# Mutating an antibody Fv against a bacterial cupin

The target is a bacterial cupin type-2 domain-containing protein.

Target sequence: MRNEAMQPKNVHALTAKIVRGSDSYVAEQGSVYRSGVSAESVGSSMLWLGTISLPAGRRTSAHRHRGHETALLMTAGKEIEIWSGAALERCETVLPGDYLFIPAGVPHVAVNRSTENAEFLGARNDPAANESVVLMPELDEIVP

Starting Fv, numbered sequentially along each chain: VH: EVQLVESGGGLVQPGGSLRLSCAASGYDFDYSVSHWVRQAPGKGLEWVGYNLQLHGHINYNEKFKGRFTISSDKSKNTAYLQMNSLRAEDTAVYYCSRFDLITLDDYWGQGTLVTVSS VL: DIQMTQSPSSLSASVGDRVTITCRASQAIGKYLAWYQQKPGKAPKLLIYSADYLQTGVPSRFSGSGSGTDFTLTISSLQPEDFATYYCQEQSGGLYTFGQGTKVEIK

Here is the predicted structure of the unmutated complex.
Amino acid sequence: MRNEAMQPKNVHALTAKIVRGSDSYVAEQGSVYRSGVSAESVGSSMLWLGTISLPAGRRTSAHRHRGHETALLMTAGKEIEIWSGAALERCETVLPGDYLFIPAGVPHVAVNRSTENAEFLGARNDPAANESVVLMPELDEIVP
Amino acid sequence: EVQLVESGGGLVQPGGSLRLSCAASGYDFDYSVSHWVRQAPGKGLEWVGYNLQLHGHINYNEKFKGRFTISSDKSKNTAYLQMNSLRAEDTAVYYCSRFDLITLDDYWGQGTLVTVSS
Amino acid sequence: DIQMTQSPSSLSASVGDRVTITCRASQAIGKYLAWYQQKPGKAPKLLIYSADYLQTGVPSRFSGSGSGTDFTLTISSLQPEDFATYYCQEQSGGLYTFGQGTKVEIK
């Protein structure tokens, strides 16, 4: 029996792709991104993976993500605060080694009050290198 | 159905005071921002101030600070604008608006006319 | 203080035209910019939030773009109900300053 896998069908061959040495950029919400896996870099259709830095003494703008989820692993630094909720009513500390999940549509602010940069590995189910967020100026004044 | 109804406008002499009210119905007051915006006849929009309801955070256009006071009564689902030391240039239609922090929906009242004239 | 300058102050256009209105902030405001539409005798209506987020129920012919100091509202194919005055509003730093408005009139 000859299997049907011999039929001519391969129009494209896909291989694993390596991204080396990407440039950084400042995201709309104010943290520093380095895009690794994206639609623009490797043709990803569903995923983004990159690194995110929140510099010492800095915070993000209050914002929500449009329709995507974000998962983060804090990889370096001392600590950050994460404020979240429809009116930023919750505040929690994130330490190196912690995982953080940010649902789509949930307002949040990350704050680095320390003297060291906070570093994260981040993933989201939106393959675009540049994330477009909804800024929420009404909430910026809540976070001291 | 969400409705915002302003009231309390009218004719007042220079130096006088008025309190405007904005009653909301069909709307959850806690997760919203209340704004006051005015428009002088034939002119553009001018922001007066806001109240972030859950936190009680209030901010004003510096132009009105000291003369105008924003407040609310949660039990009546009503926002207030107290205007003191009124001047002719305060003549305008005064709008209230609510911005829903959950849905991002924007709601406006019909406006109430304040006329400051001798 | 942030000052918002719209261009043009008024324009005349026909149904079906592509209309572009610009708004310039006196200093960088990121994407803290909203667009409103107002018809005579009516309250304003929010069209665009956060520079480019289209409000629910607003037709897709409306779009916003820009960041920093320069912003654009575009109506891709003007409809009869779009003749109105349009305002930008900065929302930076706890302030909510409107531009002076742009009146879009029938040609």
């Amino acid at each position: 029996m000859r299997n049907e896998a011999m039929q001519p069908k391969n129009v494209h061959a896909l291989t694993a792709k390596i991204v080396r040495g990407s440039d950084s950029y400042v995201a709309e919400q104010g943290s520093v991104y380095r895009s690794g896996v994206s639609a623009e870099s490797v043709g990803s259709s569903m995923l983004w993976l990159g690194t995110i830095s929140l510099p010492a003494g800095r915070r993000t703008s209050a914002h929500r993500h449009r329709g995507h989820e974000t998962a983060l692993l804090m990889t370096a630094g001392k600590e950050i605060e994460i404020w979240s909720g429809a009116a930023l009513e919750r505040c929690e500390t994130v330490l190196p080694g912690d995982y953080l999940f940010i649902p789509a549509g949930v307002p949040h602010v990350a704050v680095n009050r320390s003297t060291e940069n906070a570093e994260f590995l981040g993933a989201r189910n939106d393959p675009a290198a540049n994330e477009s967020v909804v800024l929420m100026p009404e909430l910026d004044e809540i976070v001291p | 159905e969400v409705q915002l109804v302003e009231s309390g406008g009218g004719l007042v002499q220079p130096g006088g005071s008025l309190r405007l009210s904005c009653a909301a119905s069909g709307y959850d007051f806690d997760y919203s921002v209340s704004h006051w915006v005015r428009q002088a006849p034939g002119k553009g929009l001018e922001w007066v101030g806001y109240n972030l309801q859950l936190h009680g955070h209030i901010n004003y256009n510096e132009k009105f600070k000291g003369r105008f006071t924003i407040s609310s009564d949660k039990s009546k689902n009503t926002a207030y604008l107290q205007m003191n030391s009124l001047r002719a240039e305060d003549t305008a239609v005064y709008y209230c608006s609510r911005f829903d922090l959950i849905t991002l929906d924007d709601y406006w009242g019909q406006g109430t006319l304040v006329t400051v004239s001798s | 203080d942030i000052q918002m300058t719209q261009s043009p102050s008024s324009l005349s256009a026909s149904v079906g035209d592509r209309v572009t209105i610009t708004c310039r902030a006196s200093q960088a405001i990121g994407k803290y910019l909203a667009w409103y539409q107002q018809k005579p005798g009516k309250a304003p209506k929010l069209l665009i939030y956060s520079a480019d987020y289209l409000q629910t129920g607003v037709p897709s012919r409306f779009s916003g773009s820009g960041s920093g100091t320069d912003f654009t509202l575009t109506i891709s194919s003007l409809q009869p109900e779009d003749f109105a005055t349009y305002y930008c509003q900065e929302q930076s730093g706890g302030l909510y300053t409107f531009g002076q408005g742009t009146k879009v009139e029938i040609k």

All structures and binding outcomes here come from computation, and none from experiment.

## Mutant 1

After VH Tyr31→Phe and VL Ser50→Arg, the Fv is predicted to hold the target far more loosely than the reference, the best design so far, which here is the starting Fv. In the reference, VH Tyr31 rests against target Ala86 and Ala87, while VL Ser50 packs against target Leu135 and hydrogen-bonds to its backbone. Phe removes a hydroxyl, and Arg puts a long, charged chain where a small one fits. Crowding is plausible, but the mutant has no reliable pose to inspect. Neither mutation is kept.

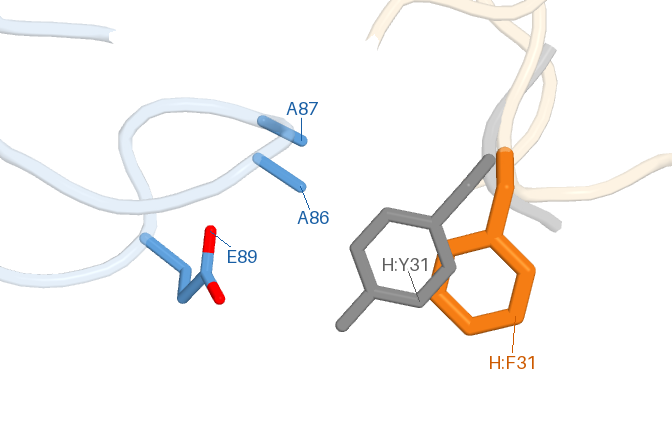
VH Tyr31→Phe overlaid on the reference pose near target Ala86, Ala87 and Glu89, with the old side chain gray, the new one orange and target residues blue. The close-ups each come from a single predicted structure, whose polar contacts are dashed; the text counts only contacts that most of the models share.

## Mutant 2

With VH His55→Arg and VL Tyr53→Leu, the Fv likely ranks above the reference as a binder. VH His55 hydrogen-bonds to the backbone of target Ala87 and lies against target Ile142. Arg preserves both interactions, adds a hydrogen bond to the backbone of target Leu88 and packs against target Ala87. Its reach and hydrogen-bond donors seem well suited to this loop.

VL Leu53 keeps the tyrosine's hydrophobic contact with target Val134 but gives up the one with target Arg66. The new contacts point toward VH Arg55, although the mutations are not tested apart. Both enter the reference.

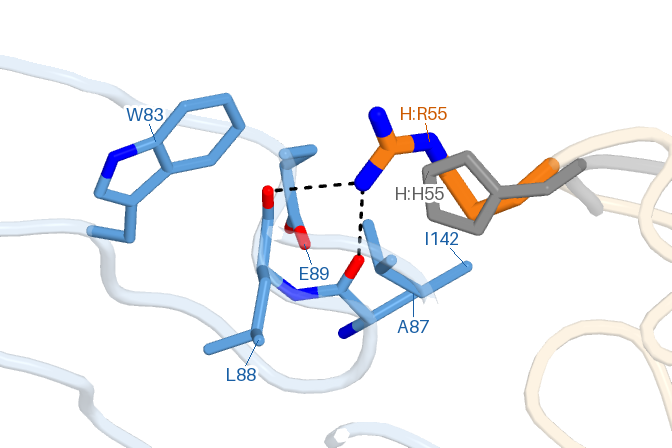
VH His55→Arg with target Trp83, Ala87, Leu88, Glu89 and Ile142.

## Mutant 3

For VH His57→Val, VH Leu101→Val and VL Leu53→Met, the computed binding outcome is a large loss against the reference. VH His57 lies on Glu141 and Ile142 of the target's short helix. VH Leu101, in CDR-H3, nestles against target Ala86, Ala87 and Leu139, and its backbone hydrogen-bonds to target Arg64. The shorter valines may fail to reach these partners, while Met offers target Val134 a more flexible neighbour than VL Leu53. With no dependable pose, the cause stays open, and the reference stands.

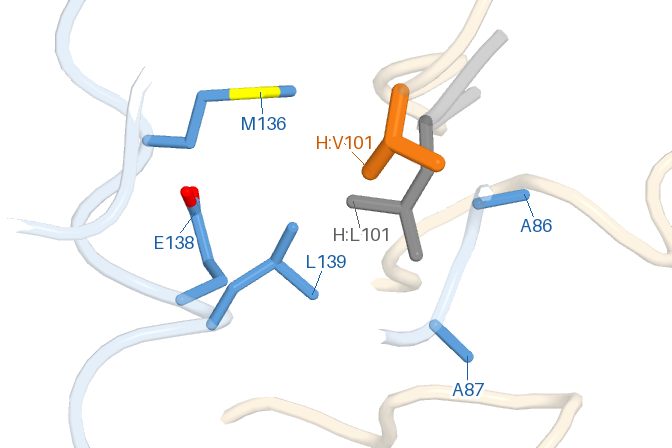
VH Leu101→Val with target Ala86, Ala87, Met136, Glu138 and Leu139.

## Mutant 4

With VH Arg55→Asp, VH Phe99→Arg and VH Leu104→Phe, predicted engagement of the target wanes sharply, and no clear binding mode emerges. Asp cannot donate the hydrogen bonds that VH Arg55 gives the target's backbone. VH Phe99 only grazes target Glu138, and any attraction Arg might offer there does not rescue the combination. VH Leu104 fits against target Arg64 and Met136, where a rigid ring could be awkward. All three are discarded.

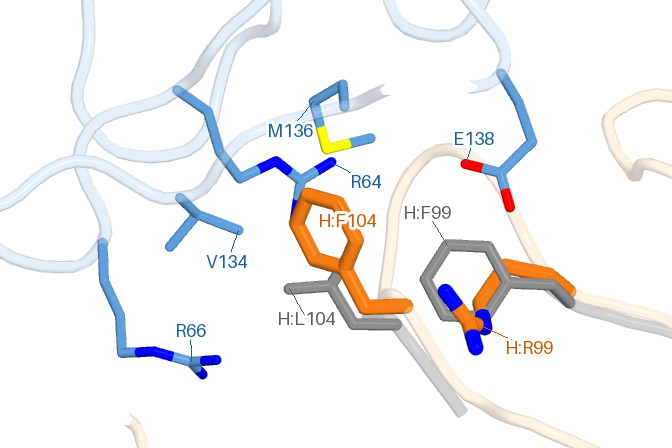
VH Leu104→Phe and VH Phe99→Arg overlaid on the reference pose, with target Arg64, Arg66, Val134, Met136 and Glu138.

## Mutant 5

After VH Ile102→Asp and VL Gly94→Arg, the modelled grip on the target is much looser than that of the reference. VH Asp102 retains the backbone hydrogen bond to target Arg64 but loses the isoleucine's contact with target Ala86. VL Arg94 forms a salt bridge to target Glu141, which the glycine merely brushes.

The neighbours change too. VH Leu52 takes over from VH Leu101 against target Leu139, VH Leu104 picks up target Val134, and VL Tyr96 loses both its packing and its hydrogen bond with target Glu138. The new salt bridge apparently cannot pay for the disturbance around it, and the pair is dropped.

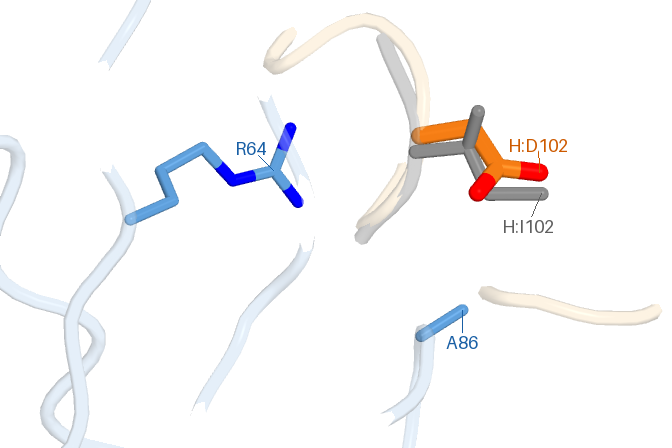
VH Ile102→Asp with target Arg64 and Ala86.

## Mutant 6

Carrying VH Arg55→Ile, VH Leu101→Trp and VL Tyr32→Phe, the Fv likely ranks far below the reference as a binder. Ile has no side-chain donors for the backbone of target Ala87 and Leu88, and Trp may overfill the space VH Leu101 occupies beside target Leu139. VL Tyr32 packs against target Leu135 and Pro137 and hydrogen-bonds to target Ser61 and Asp140. Phe keeps the ring but lacks the hydroxyl for such bonds. The pose is too uncertain to separate these effects, and nothing carries forward.

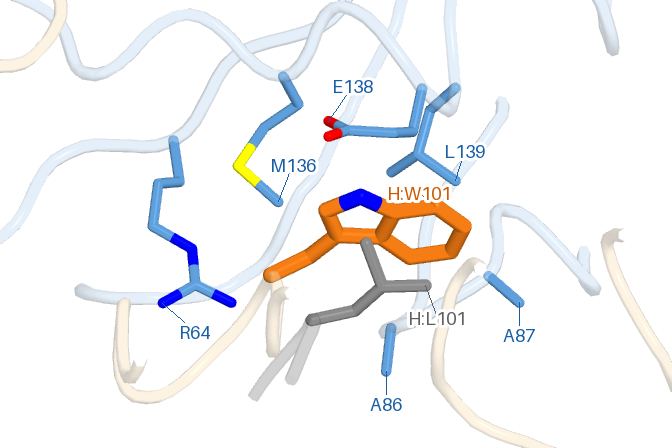
VH Leu101→Trp overlaid on the reference pose, with target Arg64, Ala86, Ala87, Met136, Glu138 and Leu139.

## Mutant 7

For VH Tyr31→Trp with VH Arg55→Val, the predicted result is a heavy loss in binding relative to the reference. Both positions face the same target loop, VH Tyr31 at Ala86 and VH Arg55 at Ala87 and Leu88. Trp enlarges the ring, while Val removes both length and hydrogen-bonding ability. That may spoil the fit to the loop, though the mutant cannot be placed with confidence. The reference is unchanged.

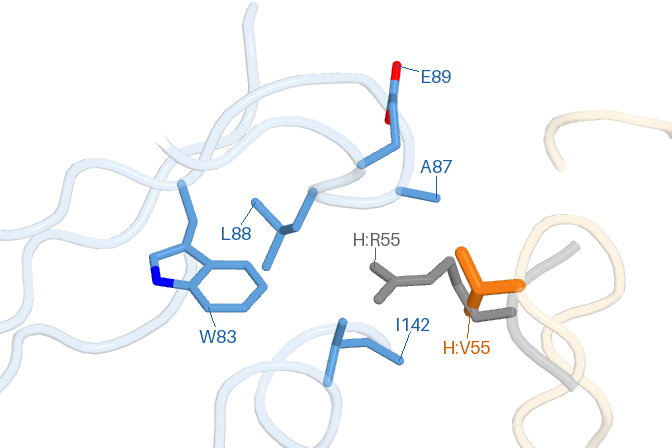
VH Arg55→Val with target Trp83, Ala87, Leu88, Glu89 and Ile142.

## Mutant 8

In the mutant with VH Tyr31→Phe and VH Arg55→Ser, computed engagement falls steeply, leaving no trustworthy pose. Ser can donate a hydrogen bond, but is probably too short to bridge the target's loop and Ile142 as VH Arg55 does. Phe should be able to cover target Ala86 much as VH Tyr31 does, so the contacts suggest no obvious cost there. Both are set aside.

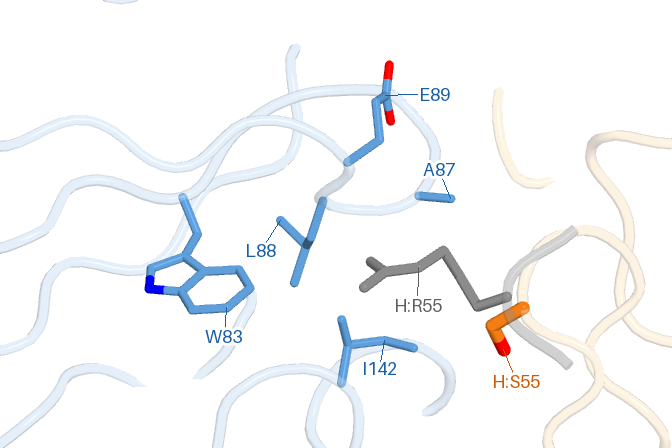
VH Arg55→Ser with target Trp83, Ala87, Leu88, Glu89 and Ile142.

## Mutant 9

After VH Arg55→Gln and VH Ile102→Glu, the Fv is expected to hold on far less tightly than the reference. Gln offers hydrogen-bond donors, but has less reach than Arg and no charge. VH Ile102 binds target Arg64 through its backbone, so that bond gains nothing from an acidic side chain, and Glu is a less natural neighbour for target Ala86. No credible pose is available to check either idea, and neither mutation is retained.

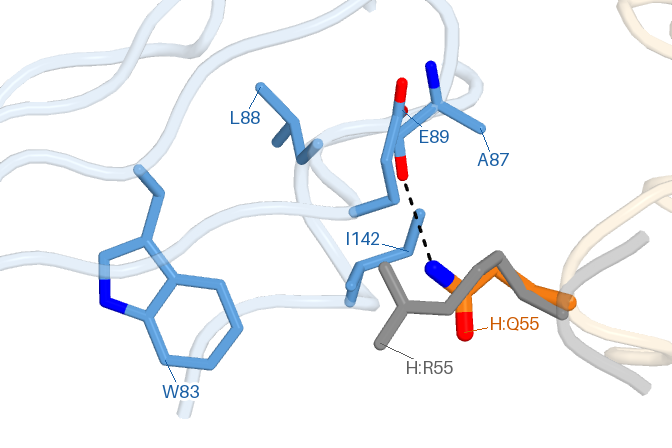
VH Arg55→Gln with target Trp83, Ala87, Leu88, Glu89 and Ile142.

## Mutant 10

With VH Tyr31→Phe and VH Leu104→Ala, the Fv probably falls well below the reference as a binder, and its placement becomes uncertain. Ala removes most of the side chain that VH Leu104 lays against target Arg64 and Met136, which could leave a gap. VH Phe31, the replacement beside target Ala86, has now accompanied large predicted losses with different partners, making it suspect without proving it harmful. The reference stays.

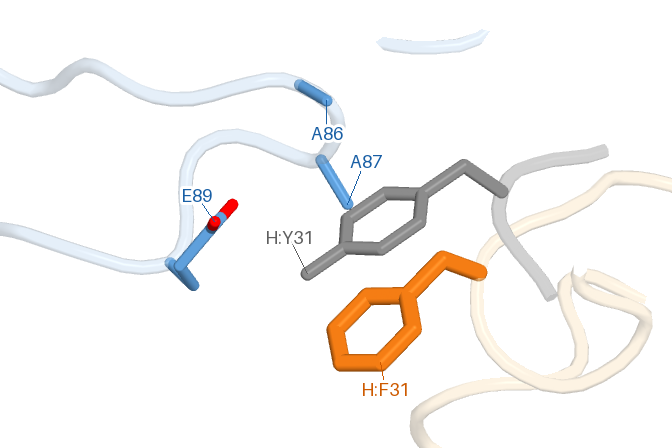
VH Tyr31→Phe overlaid on the reference pose, with target Ala86, Ala87 and Glu89.

## Mutant 11

For VH His57→Trp, VH Phe99→Tyr and VL Ser50→Thr, the modelled binding outcome against the reference is a wash. VH Trp57 covers target Glu141 and Ile142 as His does, and VH Tyr99, like Phe, only skims target Glu138. VL Thr50 preserves the hydrogen bond to the backbone of target Leu135 and, with its extra methyl, also packs against that residue. Each replacement performs its predecessor's job, which may explain the tolerance. With no clear advantage, none is adopted.

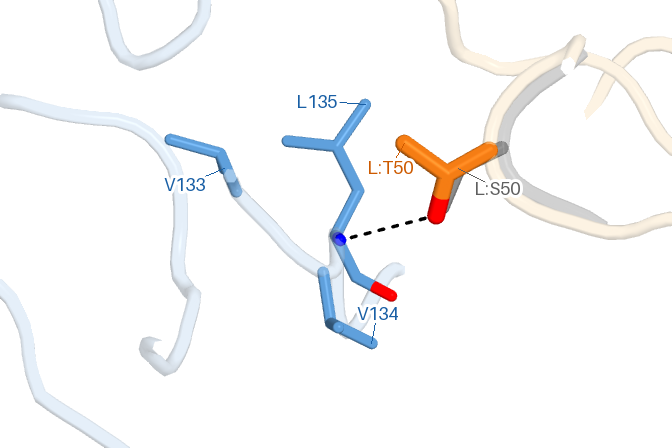
VL Ser50→Thr with target Val133, Val134 and Leu135.

## Mutant 12

With VH Asn59→Gln and VL Tyr96→Phe, predicted engagement of the target intensifies. VH Asn59 has no lasting contact, whereas the longer Gln just reaches target Glu141. VL Tyr96 packs against target Glu138 and hydrogen-bonds to its backbone. Phe surrenders that bond but lies against both target Pro137 and Glu138. Nonpolar packing at the start of the helix may be worth more than the hydroxyl, though the credit belongs to the pair. Both join the reference.

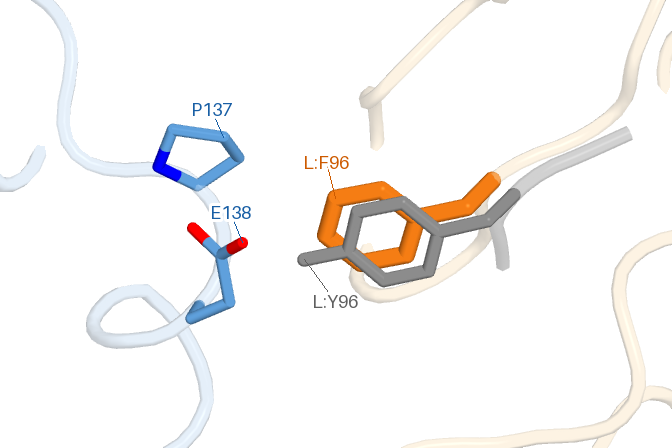
VL Tyr96→Phe with target Pro137 and Glu138.

## Mutant 13

After VH His57→Lys, VH Asp106→Gln and VL Gly93→Lys, the Fv is predicted to hold the target more tightly than the reference. The contacts do not explain why. VH Lys57 lies on target Glu141 and Ile142 as His does, VL Lys93 touches target Glu141 as lightly as Gly does, and VH position 106 has no steady contact either way.

Each mutation does make the Fv more positive, and the target's helix carries Glu138, Asp140 and Glu141. Longer-range electrostatic attraction is therefore a reasonable inference, even without a new salt bridge. All three are carried forward.

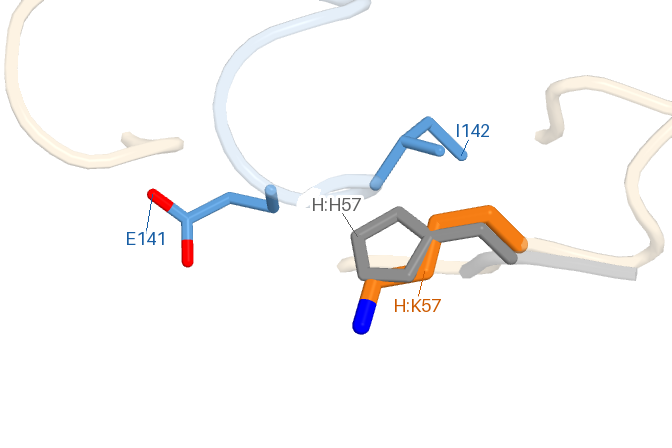
VH His57→Lys with target Glu141 and Ile142.

## Mutant 14

With VH Tyr31→Met and VL Phe96→Ile, the Fv likely sits far beneath the reference as a binder. Both mutations remove aromatic rings, that of VH Tyr31 against target Ala86 and that of VL Phe96 against target Pro137 and Glu138. Met and Ile are hydrophobic but lack a flat face, so shape may matter here. No convincing pose results, and both are dropped.

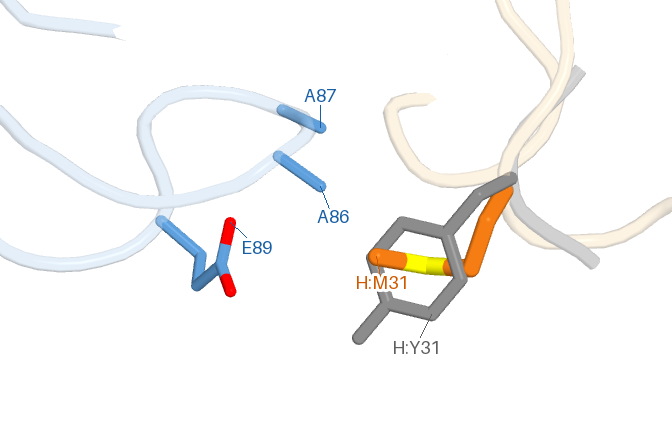
VH Tyr31→Met with target Ala86, Ala87 and Glu89.

## Mutant 15

For VH Tyr50→Arg and VH Ile102→Tyr, the computed outcome is a large loss of binding compared with the reference. VH Tyr50 packs against target Glu138 and hydrogen-bonds to its backbone. Arg keeps that bond and adds one to the backbone of target Asp140, but loses the packing. VH Tyr102 contacts target Ala86, which Ile does not do in the current reference, yet loses the backbone hydrogen bond to target Arg64.

Elsewhere, VH Tyr31 gains contact with target Ala87, but VH Leu101 also lets go of target Arg64, VH Leu104 leaves target Met136, and VL Ser50 loses its bond to target Leu135. CDR-H3 appears to be unseated, and the pair is not kept.

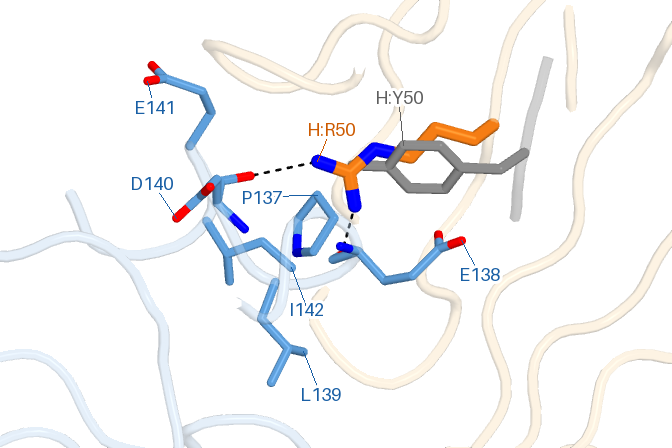
VH Tyr50→Arg with the target helix from Pro137 to Ile142.

## Mutant 16

With VH Tyr50→Ile, VH Ile102→Gly and VL Phe96→Asn, expected engagement of the target weakens greatly, and the pose is unresolved. Ile and Asn remove the rings that VH Tyr50 and VL Phe96 set against target Glu138, along with the tyrosine's hydroxyl. Gly could still bind target Arg64 through its backbone, but its flexibility may loosen CDR-H3. The reference remains.

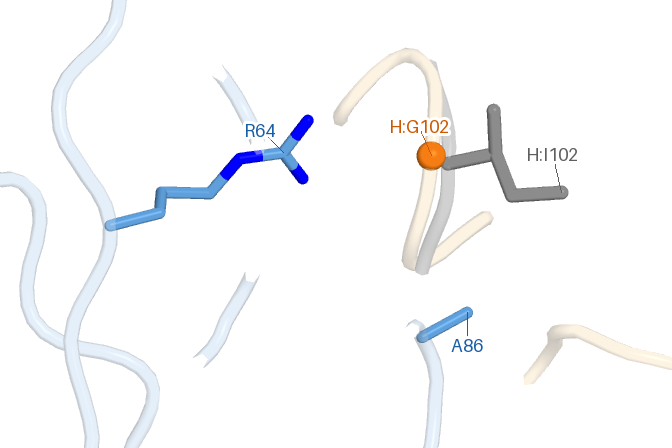
VH Ile102→Gly with target Arg64 and Ala86.

## The best design and what this target wants

Mutant 13 is the best overall and is predicted to bind far better than the starting Fv, with a confidently modelled interface. It carries VH His55→Arg, His57→Lys, Asn59→Gln and Asp106→Gln, together with VL Tyr53→Leu, Gly93→Lys and Tyr96→Phe.

Final sequence: VH: EVQLVESGGGLVQPGGSLRLSCAASGYDFDYSVSHWVRQAPGKGLEWVGYNLQLRGKIQYNEKFKGRFTISSDKSKNTAYLQMNSLRAEDTAVYYCSRFDLITLDQYWGQGTLVTVSS VL: DIQMTQSPSSLSASVGDRVTITCRASQAIGKYLAWYQQKPGKAPKLLIYSADLLQTGVPSRFSGSGSGTDFTLTISSLQPEDFATYYCQEQSKGLFTFGQGTKVEIK

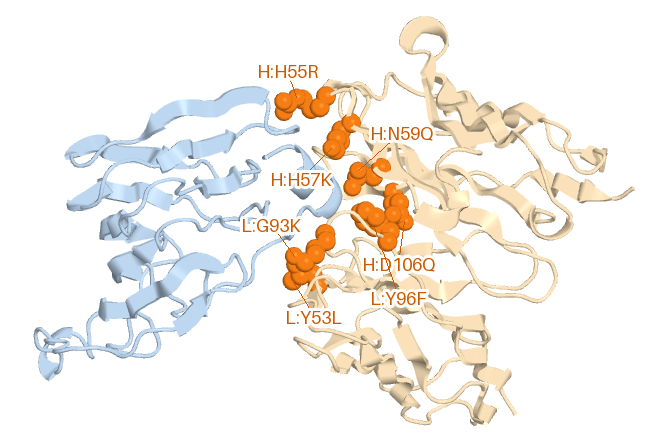
The whole final complex, with the target pale blue, the Fv pale orange and side chains that differ from the start shown as orange spheres.

At the target's helix, the predictions favor aromatic packing from VH Tyr50 and VL Phe96, with VH His35 hydrogen-bonding to target Glu138 and VL Tyr32 to target Ser61 and Asp140. Positive charge from VH Lys57 and VL Lys93 seems welcome near target Glu141. At the target's Ala86 to Leu88 loop, they favor VH Tyr31 and the long hydrogen-bond donor VH Arg55.

They also favor keeping the aliphatic VH Leu101, Ile102 and Leu104, which hold target Arg64 through backbone bonds and packing. VL position 50 suits a small hydroxyl side chain against the backbone of target Leu135, and VL Leu53 supplies a hydrophobic partner for target Val134.

The changes to avoid are replacing VH Tyr31, making VH position 55 short, nonpolar or acidic, resizing or charging those CDR-H3 residues, and removing the rings around target Glu138. Because every mutant combines mutations, these are patterns across predictions, with no single residue's effect isolated.